# A nanobody against a helical face of diguanylate cyclase

This site on a diguanylate cyclase from Desulfobacter hydrogenophilus posed a mixed chemical problem. Aromatic and aliphatic side chains lay among polar and charged ones, so a binder had to cover greasy surface without leaving buried polar groups unpaired. All structures and outcomes here are a model's predictions, plausible but never measured.

Target sequence: MAAGYLPVTLFRHETAGYALHFLNLTKRYGEKVCVLMLDIDKFKDVNDTFGHDCGDAVLTQLCSLVSKKLRRVDVFGRWGGEEFIVICPGTSLENGVKVAESLRSKVEAHSFTPVPQVTVSLGVSAFHKNDHAYCDALKRADVALYESKRTGRNRVSSRCDEKKIN

Starting nanobody: QVQLVESGGGLVQAGGSLRLSCTASGYTSNIFLMAWYRQAPGKERELVAAILPERYTIYADSVKGRFTISRDNTKNTVSLQMDSLKPEDTAVYYCNAERFESPSGSFTGFWGQGTQVTVSS

Folding the sequences together gives this model.
């Protein structure tokens, strides 16, 4: 297994390319597109307790689980060391929350050998016609992700698109 | 590069049907989206329909319920079935393909030469 390489995920710049493309679909055609930010709960504790090789194995297993739940049209990219983005075209905010909860539940139930349990927190947003840049939706998803972490982790929160971010 | 060849245009009576076809050839790996646009005289080119992986489709409001886009994944062919045609559908119809460029992360768009659809009353 190639530690540190995550073959089922896109790099950040590739993910950004898709995000821009889908924002254009939203702005021109009203396409519903959902953005999920996913972060591994207490990942430093995993590394500290089981070592970095086990942390890398957790990352690899997580990516396999998530990619198996996604459609081919969905985008799955690594945004940071333990932070990931999923972009789902044709998906309302409400249905995006359902996708996020399915992912959360799947990760919670999986046995990450040798780590007995790993959970994730997720934040969900949607592109809006009035977004100035794809980063606007990512910022809303990040705010929702923070709320998931603040309120106890291992959960999904969403940010309503009624309020625009400048 | 990618070449797109349209066919199936022509003259049809209002209420009639036409089926447009577009085949992509050349370097067609990573074509993500295929679409039909149209441009009537004096108007801007507008999206008619697009199809993404897993048969996810997008339609302009003006054609919903009348037009159906489909894609043959093995032949890189996209088709547009146009039913209940109206004189307002008269336009040059253009095939479009958007290819995702890895590792750069950009999209490259390709266009056909267009095929005329004329709907007479």
């Amino acid at each position: 297994m190639a530690a540190g390489y995550l073959p089922v995920t896109l790099f950040r710049h590739e993910t950004a390319g898709y995000a821009l493309h889908f924002l254009n679909l939203t702005k021109r055609y009203g396409e519903k597109v959902c953005v999920l930010m996913l972060d591994i709960d207490k990942f430093k504790d995993v590394n500290d307790t089981f070592g970095h090789d086990c942390g890398d194995a957790v990352l690899t297993q997580l990516c396999s689980l998530v990619s198996k739940k996604l459609r081919r049209v969905d985008v799955f990219g690594r945004w940071g060391g333990e932070e990931f983005i999923v972009i789902c075209p044709g998906t309302s905010l409400e249905n995006g929350v359902k996708v996020a909860e399915s992912l959360r539940s799947k990760v919670e139930a999986h046995s990450f050998t040798p780590v007995p349990q790993v959970t994730v927190s997720l934040g969900v947003s949607a592109f809006h016609k009035n977004d100035h840049a794809y980063c606007d939706a990512l910022k809303r998803a990040d705010v929702a992700l923070y709320e998931s972490k603040r309120t106890g982790r291992n959960r999904v929160s969403s940010r309503c698109d009624e309020k625009k971010i400048n | 590069q990618v070449q797109l060849v349209e066919s199936g245009g022509g003259l049809v009576q209002a209420g009639g049907s036409l089926r447009l076809s577009c085949t992509a050839s050349g370097y067609t790996s990573n074509i993500f989206l295929m679409a039909w646009y149209r441009q009537a005289p004096g108007k801007e080119r507008e999206l008619v329909a697009a199809i993404l992986p897993e048969r996810y489709t997008i339609y302009a409001d003006s054609v919903k319920g009348r037009f159906t886009i489909s894609r043959d994944n093995t032949k890189n062919t996209v088709s547009l079935q146009m039913d209940s045609l109206k004189p307002e559908d008269t336009a040059v119809y253009y095939c479009n393909a958007e290819r995702f460029e890895s590792p750069s992360g950009s999209f490259t768009g390709f266009w056909g030469q267009g095929t005329q659809v004329t709907v007479s009353s």

Numbering runs sequentially along each chain rather than following an antibody scheme. Each variant was made from the best design so far, the parent sequence, and compared with it.

## The CDRs across the helix and loops

The first variant combined F32L, P53H, E54D and Y56W. Binder F32 had rested on target Y18, H21 and F22, and P53 on target R72 and V73. E54 had formed a salt bridge with target R72, and Y56 a hydrogen bond with target E31. Under these swaps, predicted binding was worse. No reliable pose emerged, perhaps partly because tryptophan lacks the hydroxyl of Y56.

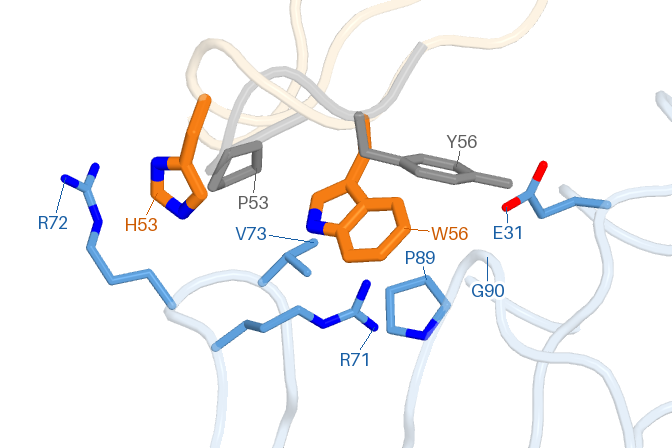
Y56W and P53H overlaid on the parent pose near target E31, R72 and V73, with old side chains gray, new ones orange and target residues blue. Only one of the repeated predictions is pictured each time, with dashes for its possible hydrogen bonds; the text goes by what most predictions agree on, which may be fewer bonds.

Next came F32L, L33N, Y56F and F107T. Besides the contacts of F32 and Y56, L33 had grazed target H21, and F107 had covered target G17, Y18 and H21. Seemingly, this variant's modelled affinity was lower than the parent's. Its placement was uncertain, so no contact explained the decline.

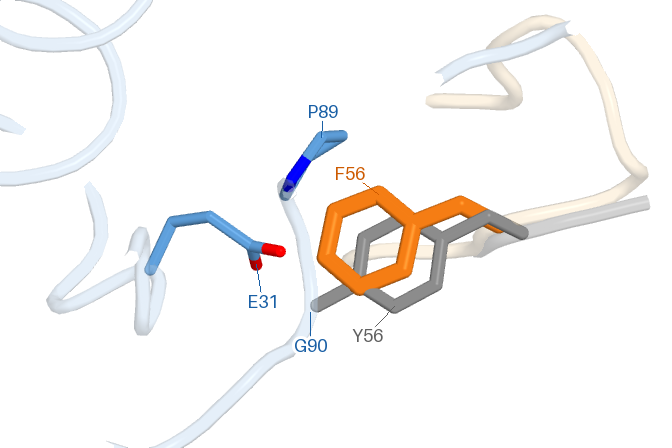
Y56F overlaid on the parent pose beside target E31, P89 and G90.

F32G, G105L, F107I and G109E removed both phenylalanines beside target H21 and replaced two CDR3 glycines. G105 had brushed target H13, E14 and G17, while G109 had lacked a steady partner. This combination greatly improved predicted binding and became the parent sequence.

The pose shifted. E109 formed a salt bridge with target R28, I107 settled on target L20, and G32 and L105 made only glancing contact. Binder L33 now packed against target H21 and L25, and framework Y37 hydrogen-bonded to target R28. L52 lost target V73, and P53 lost both its partners. Shedding bulky rings may have let the helix seat differently, aided by the new charge pair, though no swap was isolated.

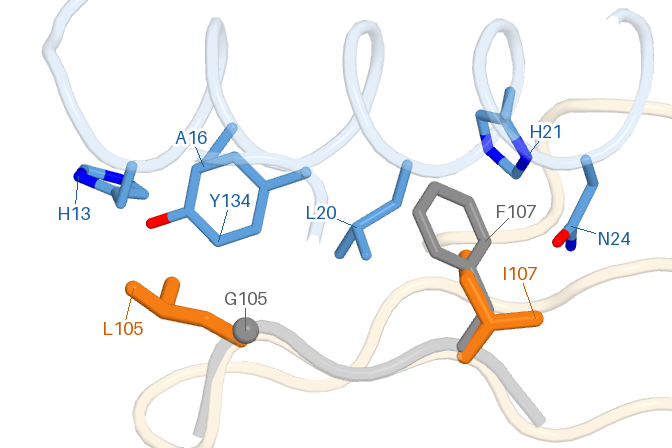
F107I and G105L, with the binders superposed, near target H13, L20, H21 and Y134.

## CDR2 and CDR3 at the polar contacts

Y56M, E98D, S102I and L105Y followed. Y56 had hydrogen-bonded to target E31 and the G90 backbone, and E98 had engaged target H21, N24 and R28. S102 had skimmed target H13, and L105 target H13, L20 and Y134. The binder with these swaps was a far weaker predicted hit than the parent. It found no dependable pose. Methionine cannot replace a hydroxyl, and aspartate may have been too short to reach glutamate's partners.

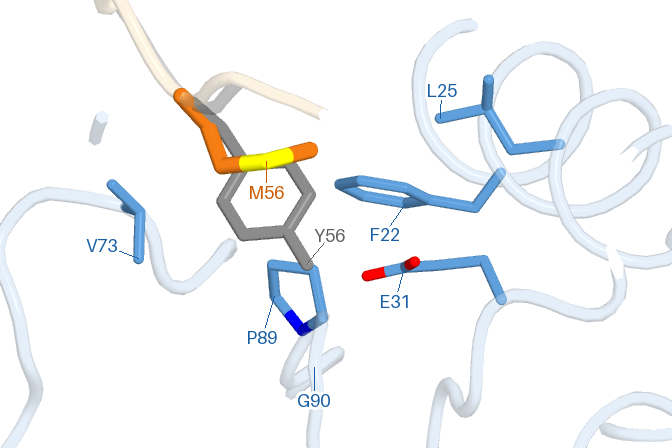
Y56M overlaid on the parent pose among target F22, E31, V73, P89 and G90.

P53G, E54D and R55V changed adjacent CDR2 residues. E54 had hydrogen-bonded to target Y18 in the shifted pose, while the others had no lasting contacts. Under these swaps, computed binding was better, and the variant became the parent sequence. D54 formed a salt bridge with target R72, and V55 lay against target R72 and V73. L52 also gained target Y18, and I107 target H21, though I58 left target L25. Removing a positive charge near R72 plausibly helped, and G53, still without a partner, may have let the loop turn.

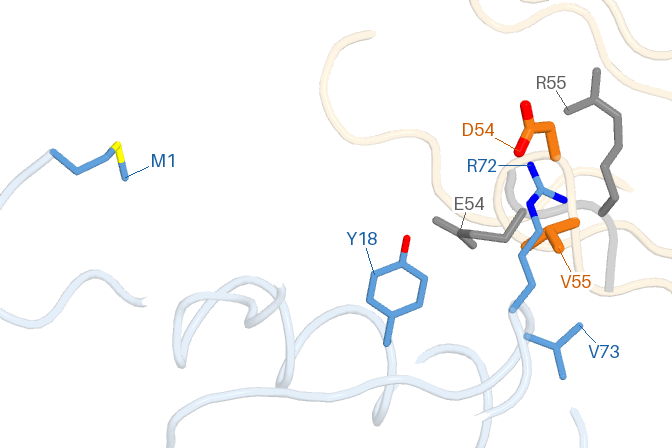
E54D and R55V beside target Y18, R72 and V73.

The next swaps were L52D, V55G and F100L. L52 had lain on target Y18, H21 and F22, V55 on target R72 and V73, and F100 on target H13, G17 and L20. The variant's predicted affinity appeared far lower than the parent's. No pose was trustworthy, but a carboxylate facing aromatic rings, with less packing surface elsewhere, was a plausible cause.

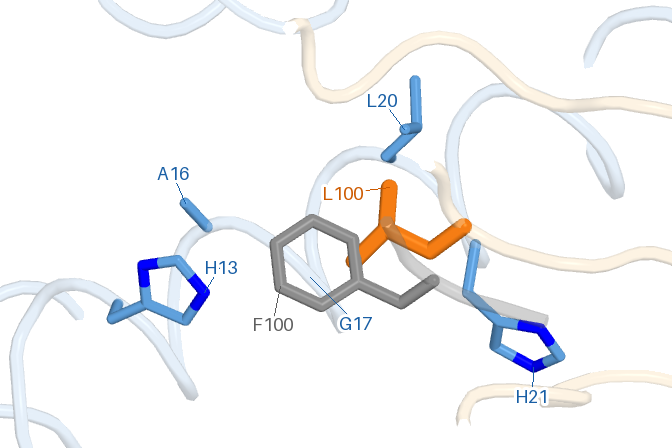
F100L near target H13, G17 and L20.

## CDR1 position 33 and the surrounding contacts

L33N, A50Y, E98M and F100L all faced the target helix. L33 had touched target H21 and L25, and A50 had just reached L25. E98 had bonded to target H21, N24 and R28, and F100 had covered target H13, G17 and L20. Considered together, the swaps worsened modelled binding sharply.

N33 hydrogen-bonded to target H21 and Y50 met target L25, but M98 only grazed the old partners, and L100 kept just target G17. Binder S102 gained a hydrogen bond to target H13, and I58 traded target Y29 for L25. The gains apparently could not repay the lost polar network and packing.

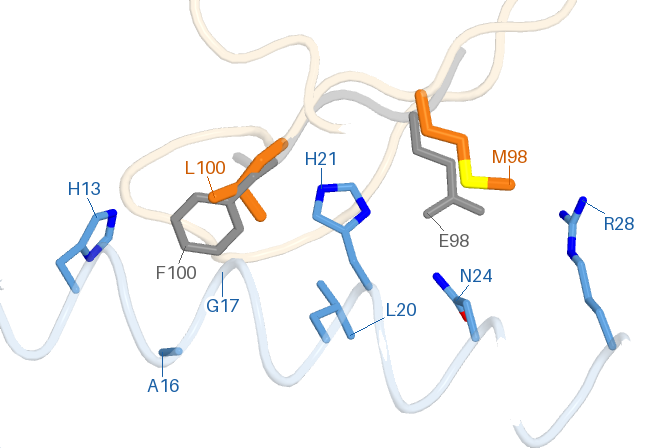
F100L and E98M along target G17, L20, H21, N24 and R28.

L33N was then joined to V55Y and L105V. L33 had sat on target H21 and L25, V55 on target R72 and V73, and L105 loosely by target L20 and Y134. This binder was a much weaker computed hit than the parent. Its pose was unresolved, although asparagine probably suited the nonpolar L25 poorly.

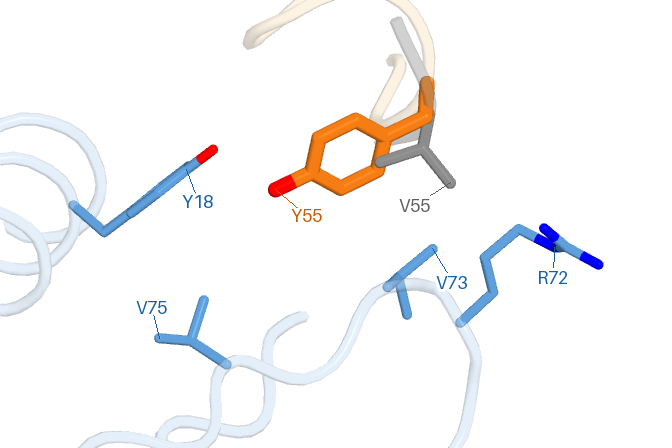
V55Y near target Y18, R72, V73 and V75.

Another variant carried L33Q, V55Q, I58L and I107F. Alongside the packing of L33 and V55, I58 had touched target Y29, and I107 target L20 and H21. Under these swaps, expected binding was far worse. No clear pose formed. Amides at two packing positions, or the returning ring at 107, could have been responsible.

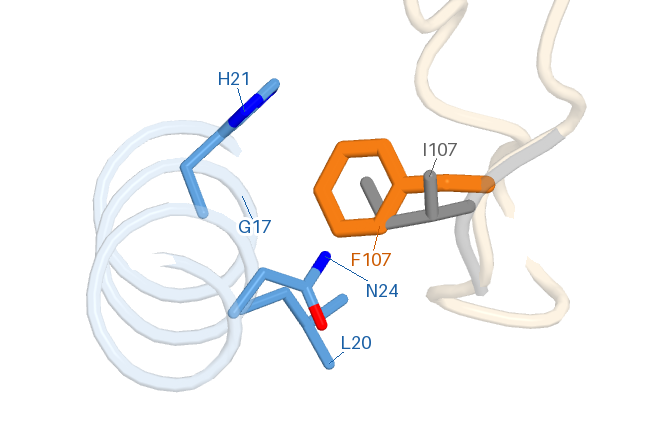
I107F beside target G17, L20, H21 and N24.

## Around target H21 and R28

G32Y, V55G and E98D came next. G32 had lightly touched target H21, V55 had met target R72 and V73, and E98 had linked target H21, N24 and R28. Seemingly, computed affinity fell far below the parent's. With no settled pose, crowding at 32 and a shortened reach at 98 remained conjectures.

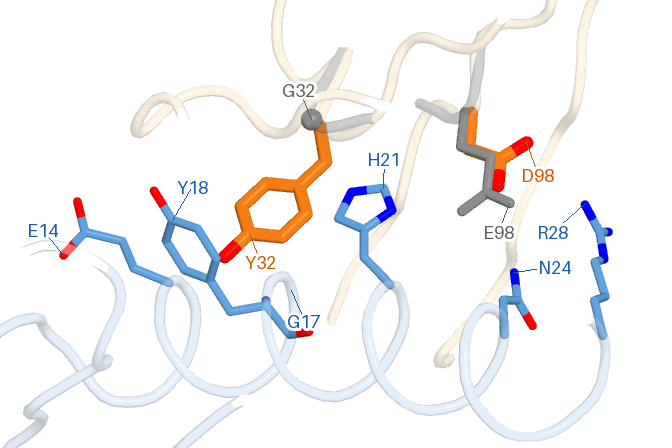
E98D and G32Y overlaid on the parent pose near target Y18, H21, N24 and R28.

G32F, P103A, I107F and E109S included a return to both original phenylalanines. G32 and I107 had bordered target H21, P103 had no steady partner, and E109 had paired with target R28. This set strongly worsened predicted binding. The binder could not be placed reliably, possibly because the swaps undid most of the changes that had accompanied the pose shift.

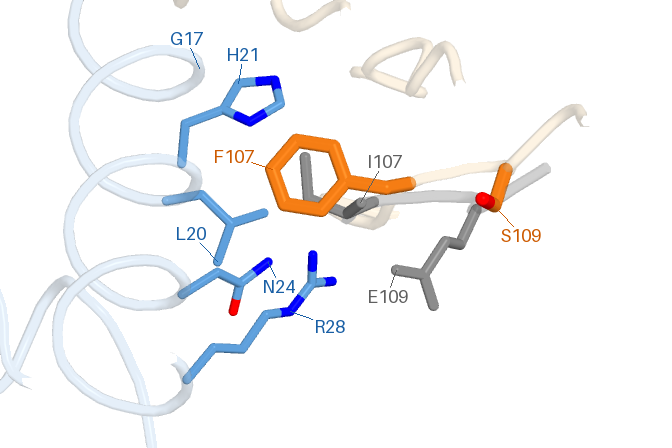
I107F and E109S beside target L20, H21, N24 and R28.

L33N, Y56L, E98N and S106M spanned all three CDRs. L33 had contacted target H21 and L25, and S106 had brushed target L20. Y56 had bonded to target E31 and G90, and E98 to target H21, N24 and R28. The resulting binder was a far weaker modelled hit than the parent. It lacked a credible pose, and losing both the hydroxyl at 56 and the charge at 98 likely contributed.

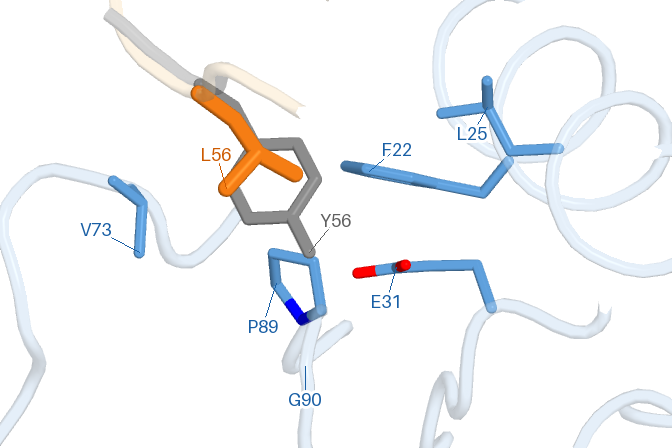
Y56L overlaid on the parent pose among target F22, E31, P89 and G90.

G32L, F100L and L105G were tried together. F100 had covered target H13, G17 and L20, whereas G32 had only skimmed target H21, and L105 target L20 and Y134. Under these swaps, predicted binding was much worse. No firm pose resulted. Leucine may have been too large at 32 yet too small to cover the shallow surface at target G17 from position 100.

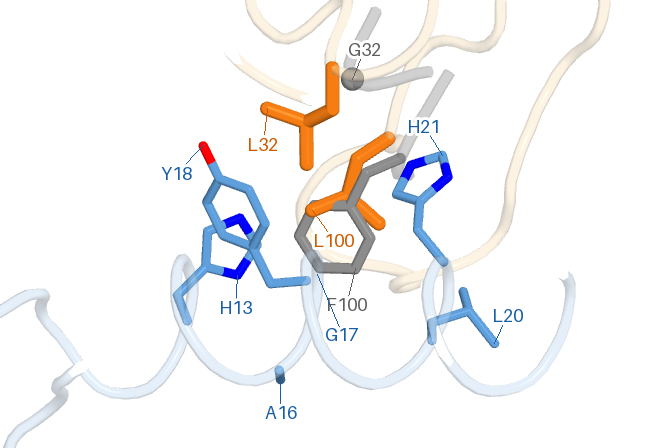
F100L and G32L near target H13, G17, Y18, L20 and H21.

## From the helix to the R72 loop

L33I, V55G and S106L followed. L33 had rested on target H21 and L25, V55 on target R72 and V73, and S106 faintly on target L20. The variant's expected affinity appeared far lower than the parent's. Its pose was indeterminate, leaving open whether altered branching, lost valine packing or added bulk mattered most.

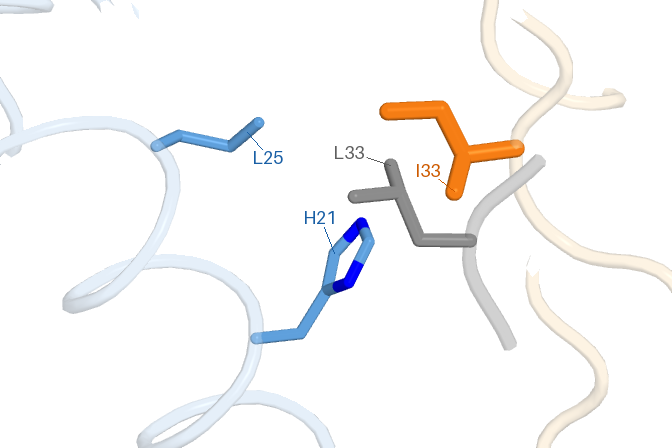
L33I beside target H21 and L25.

G32R, L33D, D54N and Y56L redistributed charge. G32 and L33 had adjoined target H21, D54 had paired with target R72, and Y56 had bonded to target E31 and G90. Taken together, these swaps greatly worsened computed binding. No convincing pose appeared. Burying charges against the helix while giving up polar pairings in CDR2 was probably costly.

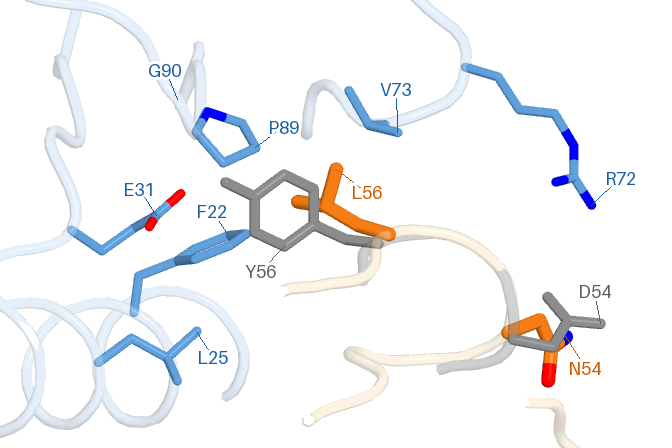
Y56L and D54N overlaid on the parent pose near target E31, R72, V73 and G90.

L52F, V55K and I107L altered three packing residues. L52 had touched target Y18, H21 and F22, V55 target R72 and V73, and I107 target L20 and H21. This binder was a far weaker predicted hit than the parent.

All three positions kept their partners, and K55 added a hydrogen bond to the backbone of target R72, but placed its positive charge near that arginine. I58 gained target L25, while packing was lost between L33 and target H21, Y56 and target F22, and E98 and target N24. Repulsion and a subtly poorer fit were likely explanations.

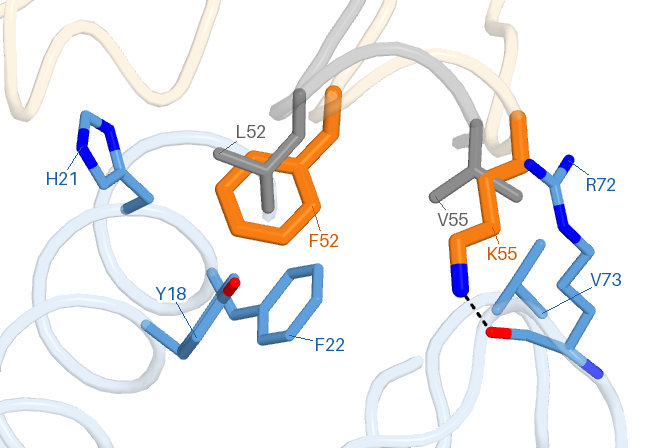
L52F and V55K among target Y18, H21, F22, R72 and V73.

## The whole interface

The best design was the fifth variant, carrying F32G, P53G, E54D, R55V, G105L, F107I and G109E. It was predicted to bind far better than the start, with moderate confidence in its modelled interface.

Final sequence: QVQLVESGGGLVQAGGSLRLSCTASGYTSNIGLMAWYRQAPGKERELVAAILGDVYTIYADSVKGRFTISRDNTKNTVSLQMDSLKPEDTAVYYCNAERFESPSLSITEFWGQGTQVTVSS

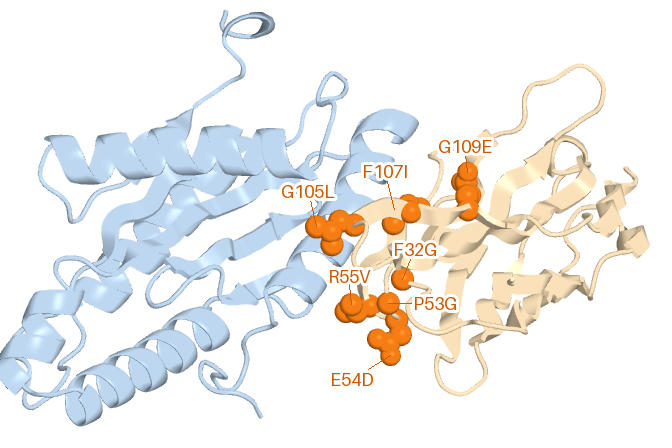
The final complex, with the target pale blue, the binder pale orange and side chains that differ from the start as orange spheres.

Along the target helix, the predictions favored nonpolar side chains of fitting size: binder L33 on target H21 and L25, L52 on target Y18, H21 and F22, I107 on target L20 and H21, and the F100 ring over target G17. Glycine was preferred at binder position 32, while binder Y37, L47 and I58 surrounded target Y29.

Around this core they favored acids, with binder E98 and E109 facing target R28 and D54 facing target R72. Compact V55 suited target R72 and V73, and Y56 supplied both a ring for packing and hydrogen bonds to target E31 and G90.

Because swaps always came in groups, each preference remained an inference. The predictions argued against bulk at binder position 32, polar residues at 33, charge at 52, a positive residue or glycine at 55, phenylalanine at 107, and trimming or neutralizing the side chains at 56, 98, 100 and 109.